An antibody Fv against a nucleotidyltransferase domain

The surface this binder covers is made of patches of helix, a short loop and the strand at the end of the target's chain. The target is a nucleotidyltransferase domain-containing protein from the Bacteroidota/Chlorobiota group, and the sequence may be just one domain of it. All structures and binding effects here come from computation, not from measurement.

Target sequence: MVKRHNRAILIAKKYIDHLRKNNIKVEKAYLYGSYANGRAHKDSDIDIVVVSSEFKGSRYDESVRLAKLRRPINLHISPLAYNPKDFTKQNLIPYEAMTNGIRIA

Starting Fv: VH: QVQLQQSGPDVVRPGVSVKISCKGSGYDFTLYKMHWVKQSHAKSLEWIGVIEPFDDETKYNQKFKGKAAITVDKSSSTAYLELARLTSEDSAIYYCASQYGGIPMAYWGQGTSVTVSS VL: DIVLTQSPATLSVTPGDSVSLSCRASQTVNNYLHWYQQKSHESPRLLIKYASTLLSGIPSRFSGSGSGTDFTLSINSVETEDFGMYFCQQNYNYPLTFGAGTKLELK

Structure prediction before any mutation:
Amino acid sequence: MVKRHNRAILIAKKYIDHLRKNNIKVEKAYLYGSYANGRAHKDSDIDIVVVSSEFKGSRYDESVRLAKLRRPINLHISPLAYNPKDFTKQNLIPYEAMTNGIRIA
Amino acid sequence: QVQLQQSGPDVVRPGVSVKISCKGSGYDFTLYKMHWVKQSHAKSLEWIGVIEPFDDETKYNQKFKGKAAITVDKSSSTAYLELARLTSEDSAIYYCASQYGGIPMAYWGQGTSVTVSS
Amino acid sequence: DIVLTQSPATLSVTPGDSVSLSCRASQTVNNYLHWYQQKSHESPRLLIKYASTLLSGIPSRFSGSGSGTDFTLSINSVETEDFGMYFCQQNYNYPLTFGAGTKLELK
């Protein structure tokens, strides 16, 4: 459990570095879900929220762009893109990430 | 192994302030939120607030706004709780607790007793 | 604020007895409910996370169940080292809140 949690953090940090090398301005990022709370198994998604004011398109389109960048890092990464205006406690995933997630950027 | 070492007990007079420290070791201090909890004589536990060491963002229980101030020093892996204008109602044991592993209050300091007496 | 109501306030038992401790939330907390043990002069110790997940190193005689508003901590065959206070705690919403505790004591 602790080994999977720590490994997911390292993978998530590598992914954020990769996003930055591809000119994505990462303002905040969180690991959330089963890897954040130590309940993951080997086939679980590595759930990552990425917050950037540069995400001006639909959340679907921006998240697909982020997902294309996971390939050299880890295929279990499940990224979600948020603009800061939508990254608020009124939204379920942002609230979970802010309350119970691990801040990785 | 995660360890949270708190400063020793304080006995103070009403009206002064106290600052409690909590030094974390055995984990990456900057990754995980630090919580503060008050335990009164009735053994009740009250959440005071939380700080994100990454950017110093805090959230407070409304009951402790104006009473408590939570800060961190990342370079020393130390969180602080400052309590202002103490009264007898502030006499309690104060705990820090790390959100290490993604679960709030997963690991606890040993507690710091604060006694306010005239 | 989400109020957690624990009952009973005190359980007096003999080692070997099996017991259940109740925690009821004033509104749903889904499974964001955790159980802590606090022995005399010690810090709280996390026993169970997310209603039913036992922490590594915690004896298997401890178990948790429930979701939403009604939660139970069960101890099968209480041992002498189990006496102390038991608290539930929720992290569904800020402010984080605790129950008032159940004292488990020797009869």

HC and LC mark the binder's heavy and light chains, each numbered sequentially rather than by an antibody scheme. Residues without either label belong to the target. Each mutant is made from, and compared with, the parent sequence, meaning the best design so far.

At the outset, the heavy chain meets helical residues His5 and Ile9 and the stretch from Met98 to Ala105, where HC Asp55 forms a salt bridge with Arg103. The light chain lies over Asn37 and Arg39 and reaches Tyr95, Glu96, Thr99 and Asn100.

1. Does HC F54K leave predicted binding better or worse than that of the parent sequence? Result: Far worse. HC Phe54, in CDR-H2, packs against Arg103 and Ala105 on the terminal strand, whereas the lysine mutant cannot be placed on the target with confidence. An aromatic face suits an arginine neighbour, and a flexible, positively charged chain is probably a poor substitute. The edit is dropped.

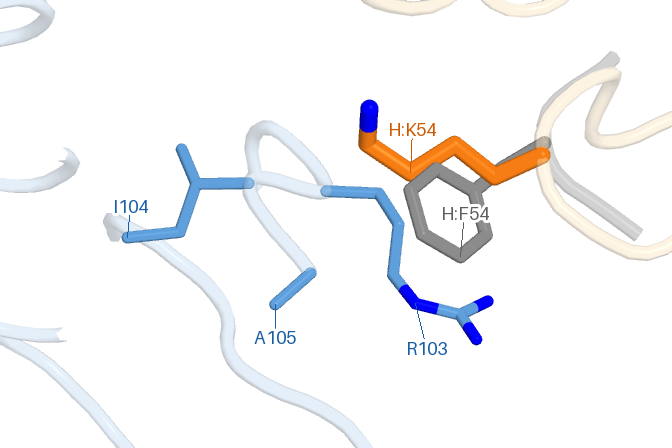
HC F54K beside Arg103, Ile104 and Ala105, with the old side chain in gray, the new one in orange and the target's residues in blue. Each close-up shows one of several predicted models, with close polar atoms joined by dashes; only those that persist from model to model count as bonds in the text.

2. Up, down or flat: how does HC L31I + LC N93I affect predicted binding? Result: Flat. In CDR-H1, HC Leu31 rests on Ile9, and isoleucine reaches Ile102 as well. In CDR-L3, LC Asn93 hydrogen bonds to Tyr95, which isoleucine only grazes. Elsewhere, LC Lys49 gains a hydrogen bond to the Gly38 backbone and HC Lys33 loses its bond to the Thr99 backbone. Gains and losses may cancel, though the pair cannot tell us what either edit does alone. The parent sequence stays.

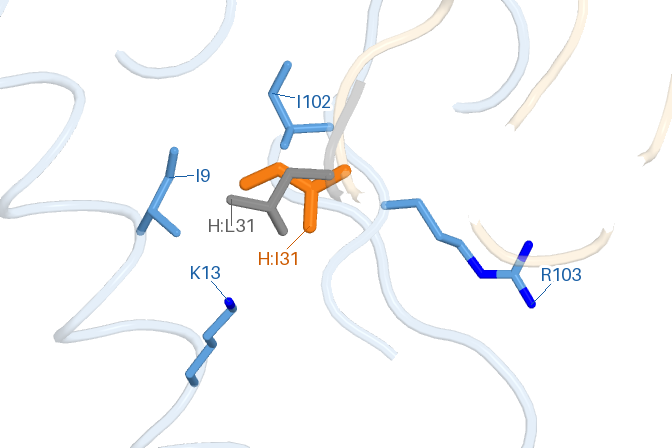
HC L31I with Ile9, Lys13, Ile102 and Arg103.

3. Would you keep the HC F54I mutant or drop it? Result: Drop it; predicted binding suffers badly. The ring's packing on Arg103 and Ala105 gives way to a complex with no reliable arrangement. Isoleucine is hydrophobic and uncharged, so lysine's charge cannot be the whole story at this position. The broad, flat shape of phenylalanine seems to matter.

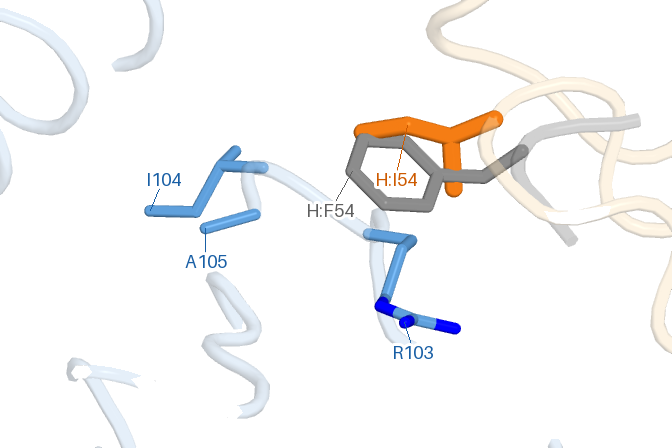
HC F54I with Arg103, Ile104 and Ala105.

4. Would leaving HC F54G + LC N31S off the panel mean missing a better binder? Result: No; predicted binding declines steeply. Glycine removes the side chain that covers Arg103 and Ala105, while LC Asn31, in CDR-L1, only brushes Arg39 in the parent sequence. The mutant's position on the target is uncertain. The earlier results make the missing ring the likelier cause, but the serine is not tested separately. Neither edit is kept.

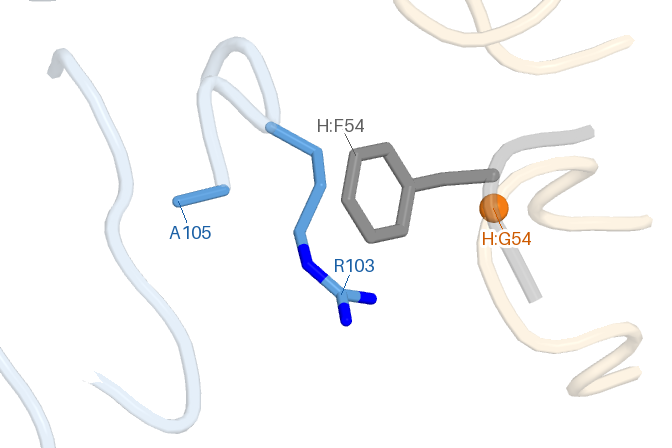
HC F54G with Arg103 and Ala105.

5. Is LC N91S + LC L96F deleterious to binding? Result: No; it is predicted to be advantageous. Both edits lie in CDR-L3. LC Asn91 hydrogen bonds to Asn100, and serine keeps such a bond while adding one through its backbone. LC Leu96 has no lasting contact with the target, whereas phenylalanine packs on Thr99. LC Lys49 also gains a bond to the Gly38 backbone, and HC Lys33 loses its bond to the Thr99 backbone. A smaller polar residue beside a larger hydrophobic one may seat the loop more closely, but the credit belongs to the pair. This mutant becomes the parent sequence.

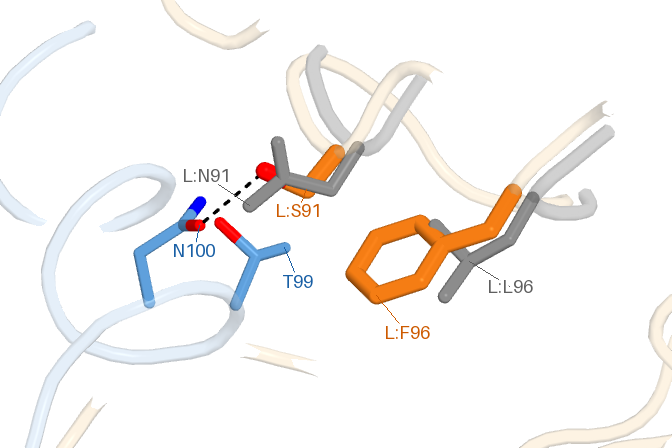
LC N91S + LC L96F with Thr99 and Asn100.

6. Is the LC Y94P mutant predicted to bind better or worse than the parent sequence? Result: Much worse. LC Tyr94, in CDR-L3, packs on Thr99 and hydrogen bonds to Tyr95 through its own backbone. With proline, no convincing complex emerges. Proline lacks both the aromatic ring and a backbone amide hydrogen, and it restricts the loop's shape, so any of these could be responsible. The tyrosine stays.

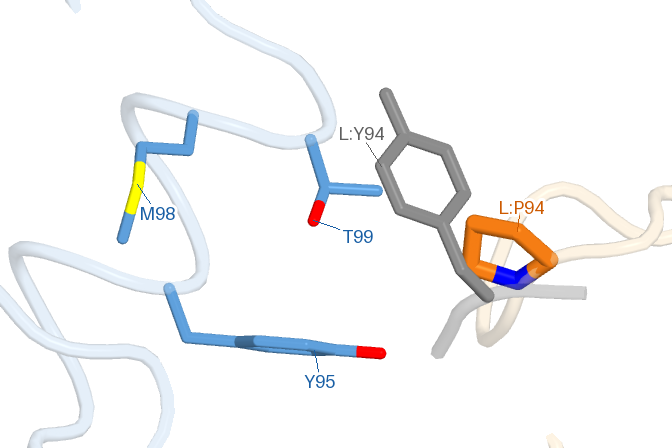
LC Y94P with Tyr95, Met98 and Thr99.

7. Does LC N93I, now on its own, move predicted binding up, down or not at all? Result: Up. In the current parent sequence, LC Asn93 packs on Tyr95 without its original hydrogen bond, and isoleucine packs there too. The partner is unchanged, but a hydrocarbon side chain plausibly suits the aromatic ring better than an amide does. Mutant 2 carries this edit with no net gain, though with a companion edit and before the other CDR-L3 changes, so context may matter. The edit is carried forward.

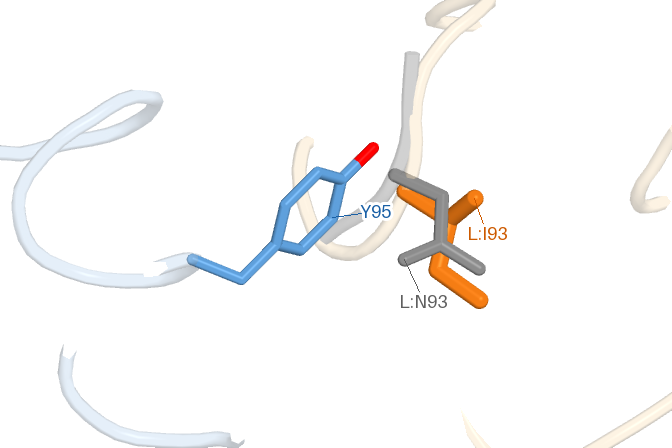
LC N93I with Tyr95.

8. Should we keep or drop HC P104Y + LC F96M? Result: Drop it; predicted binding suffers greatly. HC Pro104, in CDR-H3, just touches Asn100, and LC Phe96 by now only skims Thr99. The mutant has no dependable placement, which such light contacts do little to explain. A bulky tyrosine might crowd the interface or reshape the loop, or methionine might support it less well than a ring does. We cannot separate the two.

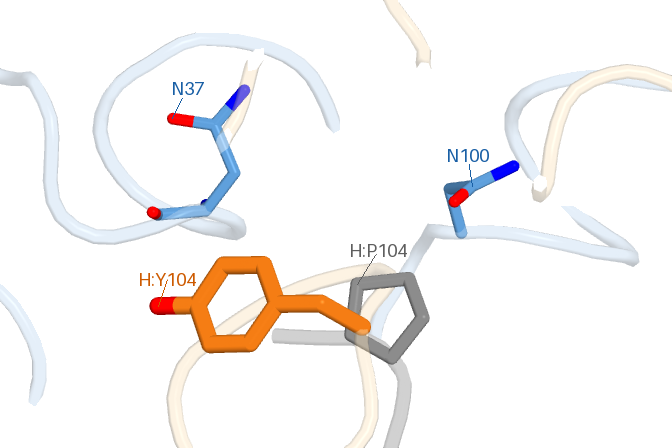
HC P104Y, laid onto the pose of the parent sequence, with Asn37 and Asn100.

9. If we set HC Q99R aside, would we miss a better binder? Result: Yes, keep it; it is predicted to bind better. HC Gln99, in CDR-H3, hydrogen bonds to the Thr99 backbone. Arginine instead bonds to the backbones of Ala36, Asn100 and Gly101 and packs on Ile102. Its length and its hydrogen-bond donors appear well suited to backbone carbonyls on separate segments of the target. Around it, HC Lys33 recovers its bond to the Thr99 backbone and LC Tyr32 gains one to Asn37, while LC Lys49 loses its bond to the Asn37 backbone and LC Ser91 loses its side-chain bond to Asn100. This is the new parent sequence.

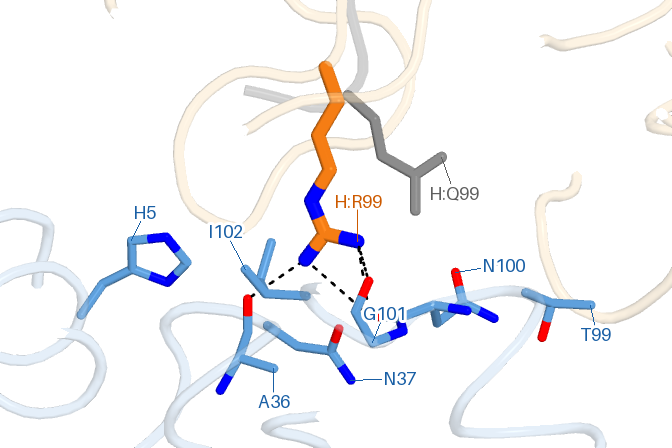
HC Q99R with His5, Ala36, Asn37, Thr99, Asn100, Gly101 and Ile102.

10. Is HC G102R deleterious to predicted binding? Result: Yes, severely. HC Gly102, in CDR-H3, lies lightly against His5, Ala36, Asn37 and Gly38. Arginine bonds to the Tyr35 backbone and packs on Tyr35, Ala36 and Gly38, and HC Glu57 gains a salt bridge with Lys28. However, LC Tyr32 loses its bond to Asn37 and LC Tyr50 no longer packs on Arg39. Making room for the large side chain may shift the Fv, so new contacts need not mean a better fit. The glycine stays.

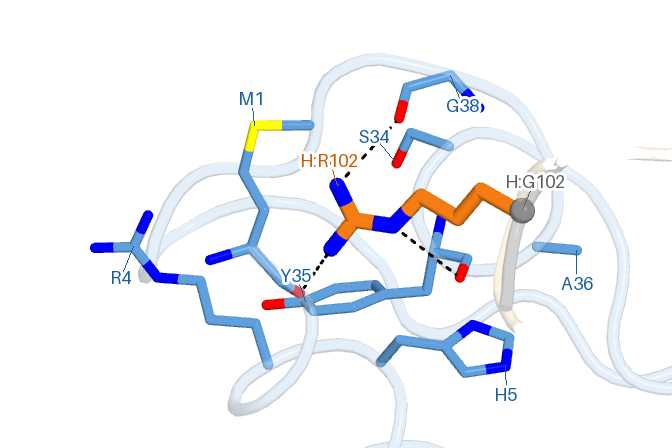
HC G102R with nearby target residues including His5, Tyr35, Ala36 and Gly38.

11. With HC R99G, is predicted binding better or worse? Result: Worse. The arginine's bonds to Ala36, Asn100 and Gly101 and its packing on Ile102 disappear, and glycine holds no steady contact. HC Lys33 trades the Thr99 backbone for that of Gly101, LC Lys49 bonds to the Gly38 backbone, and LC Ser91 regains its bond to Asn100, while LC Tyr32 loses its bond to Asn37. These rearrangements apparently cannot replace a side chain that bridges the site, and the arginine is retained.

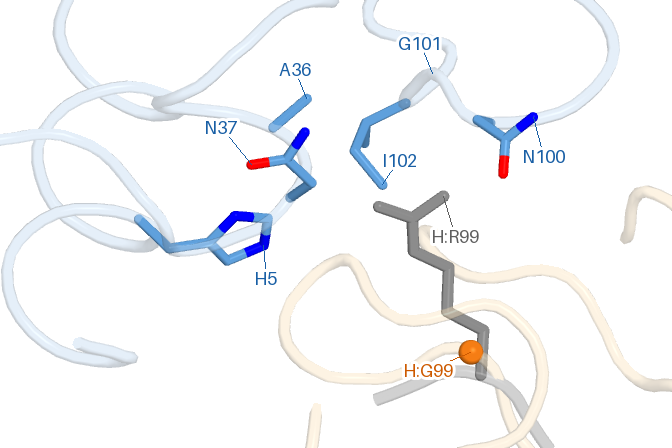
HC R99G with His5, Ala36, Asn37, Asn100, Gly101 and Ile102.

12. Up, down or flat: what is the prediction for HC Y32Q? Result: Sharply down. HC Tyr32, in CDR-H1, hydrogen bonds to His5 and packs on both His5 and Ile102, linking a helix to the terminal strand. The glutamine mutant finds no trustworthy binding position. Glutamine can form hydrogen bonds too, which suggests that the ring's bulk and rigidity are what it fails to supply. The edit is discarded.

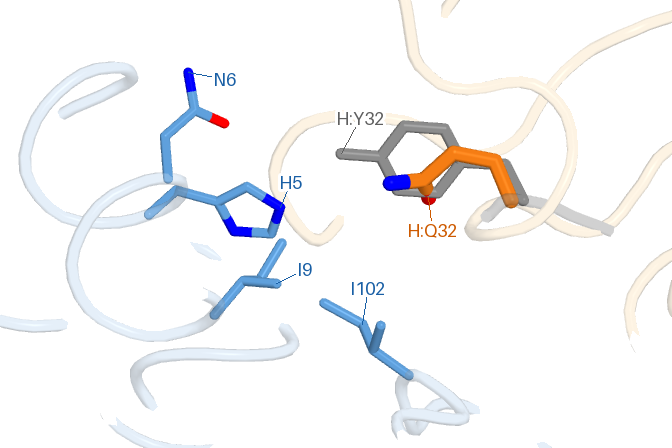
HC Y32Q with His5, Asn6, Ile9 and Ile102.

13. Would you keep LC K49Q or drop it? Result: Drop it; predicted binding suffers. LC Lys49, a framework residue, makes only glancing contact with Gly38 in this parent sequence, and glutamine makes none that persists. So small a change in contacts does not explain the result, although lysine's reach or charge may help near this loop.

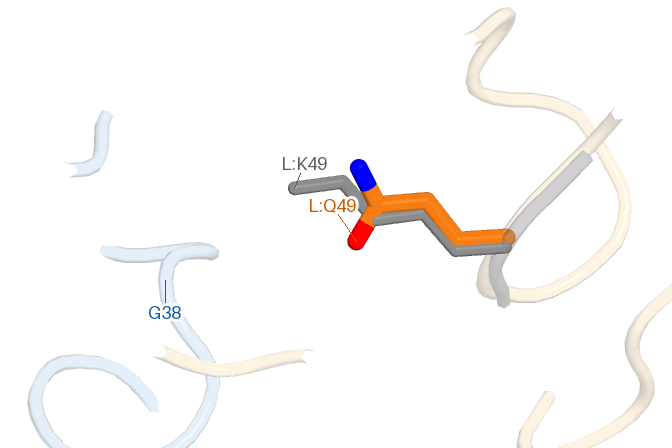
LC K49Q with Gly38.

14. Would passing over HC F54R cost us a better binder? Result: No; predicted binding declines drastically. Once more the packing on Arg103 and Ala105 is replaced by an uncertain complex. Arginine has a flat end group, but it brings positive charge toward Arg103. Taken with lysine, isoleucine and glycine, it points to a need for an aromatic ring here. The phenylalanine stays.

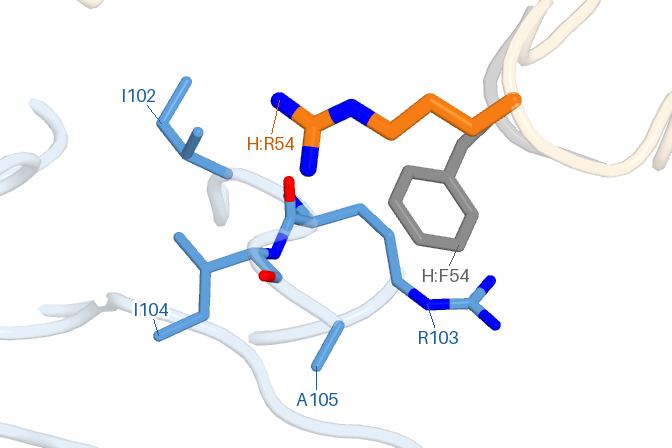
HC F54R, laid onto the pose of the parent sequence, with Ile102, Arg103, Ile104 and Ala105.

15. Is LC I93H deleterious to binding? Result: No, it is predicted to be about neutral. Isoleucine and histidine both pack on Tyr95. A ring and a branched hydrocarbon seem to offer similarly useful surfaces, each more than asparagine does. With no clear gain, the parent sequence is unchanged.

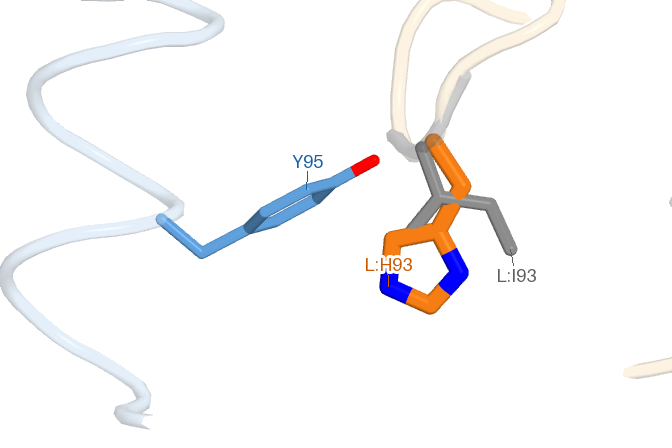
LC I93H with Tyr95.

The best design overall is mutant 9, which carries HC Q99R + LC N91S + LC N93I + LC L96F. It is predicted to bind far better than the starting Fv, and its interface is modelled with confidence.

Final Fv: VH: QVQLQQSGPDVVRPGVSVKISCKGSGYDFTLYKMHWVKQSHAKSLEWIGVIEPFDDETKYNQKFKGKAAITVDKSSSTAYLELARLTSEDSAIYYCASRYGGIPMAYWGQGTSVTVSS VL: DIVLTQSPATLSVTPGDSVSLSCRASQTVNNYLHWYQQKSHESPRLLIKYASTLLSGIPSRFSGSGSGTDFTLSINSVETEDFGMYFCQQSYIYPFTFGAGTKLELK

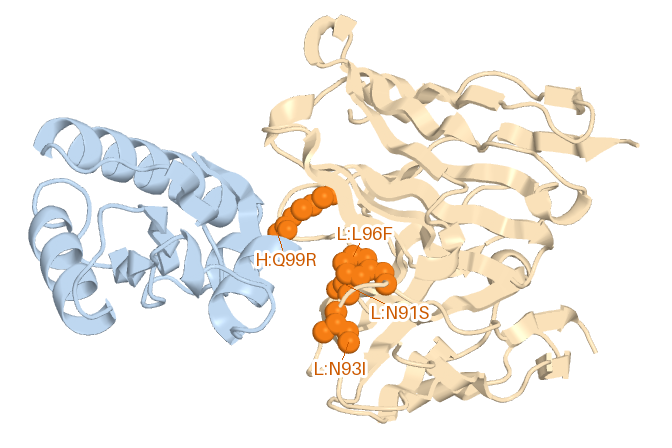
The whole final complex, with the target in pale blue, the binder in pale orange and the side chains that differ from the start as orange spheres.

What, then, does this target want? The predictions favor aromatic side chains at HC Phe54, against Arg103 and Ala105, and at HC Tyr32, against His5 and Ile102. They favor a long hydrogen-bond donor, HC Arg99, reaching the backbones of Ala36, Asn100 and Gly101. In CDR-L3 they favor LC Tyr94 against Tyr95 and Thr99, isoleucine or histidine at LC 93 to pack on Tyr95, and LC Ser91 together with LC Phe96 near Asn100 and Thr99. HC Lys33, HC Asp55, LC Tyr32 and LC Tyr50 also hold contacts in the final model, though no edit tests them.

The predictions argue against giving up the ring at HC 54 or HC 32, placing proline at LC 94, stripping the side chain from HC 99, or combining HC P104Y with LC F96M. They also favor keeping HC Gly102 small and LC Lys49 in place, even though both only just touch the target.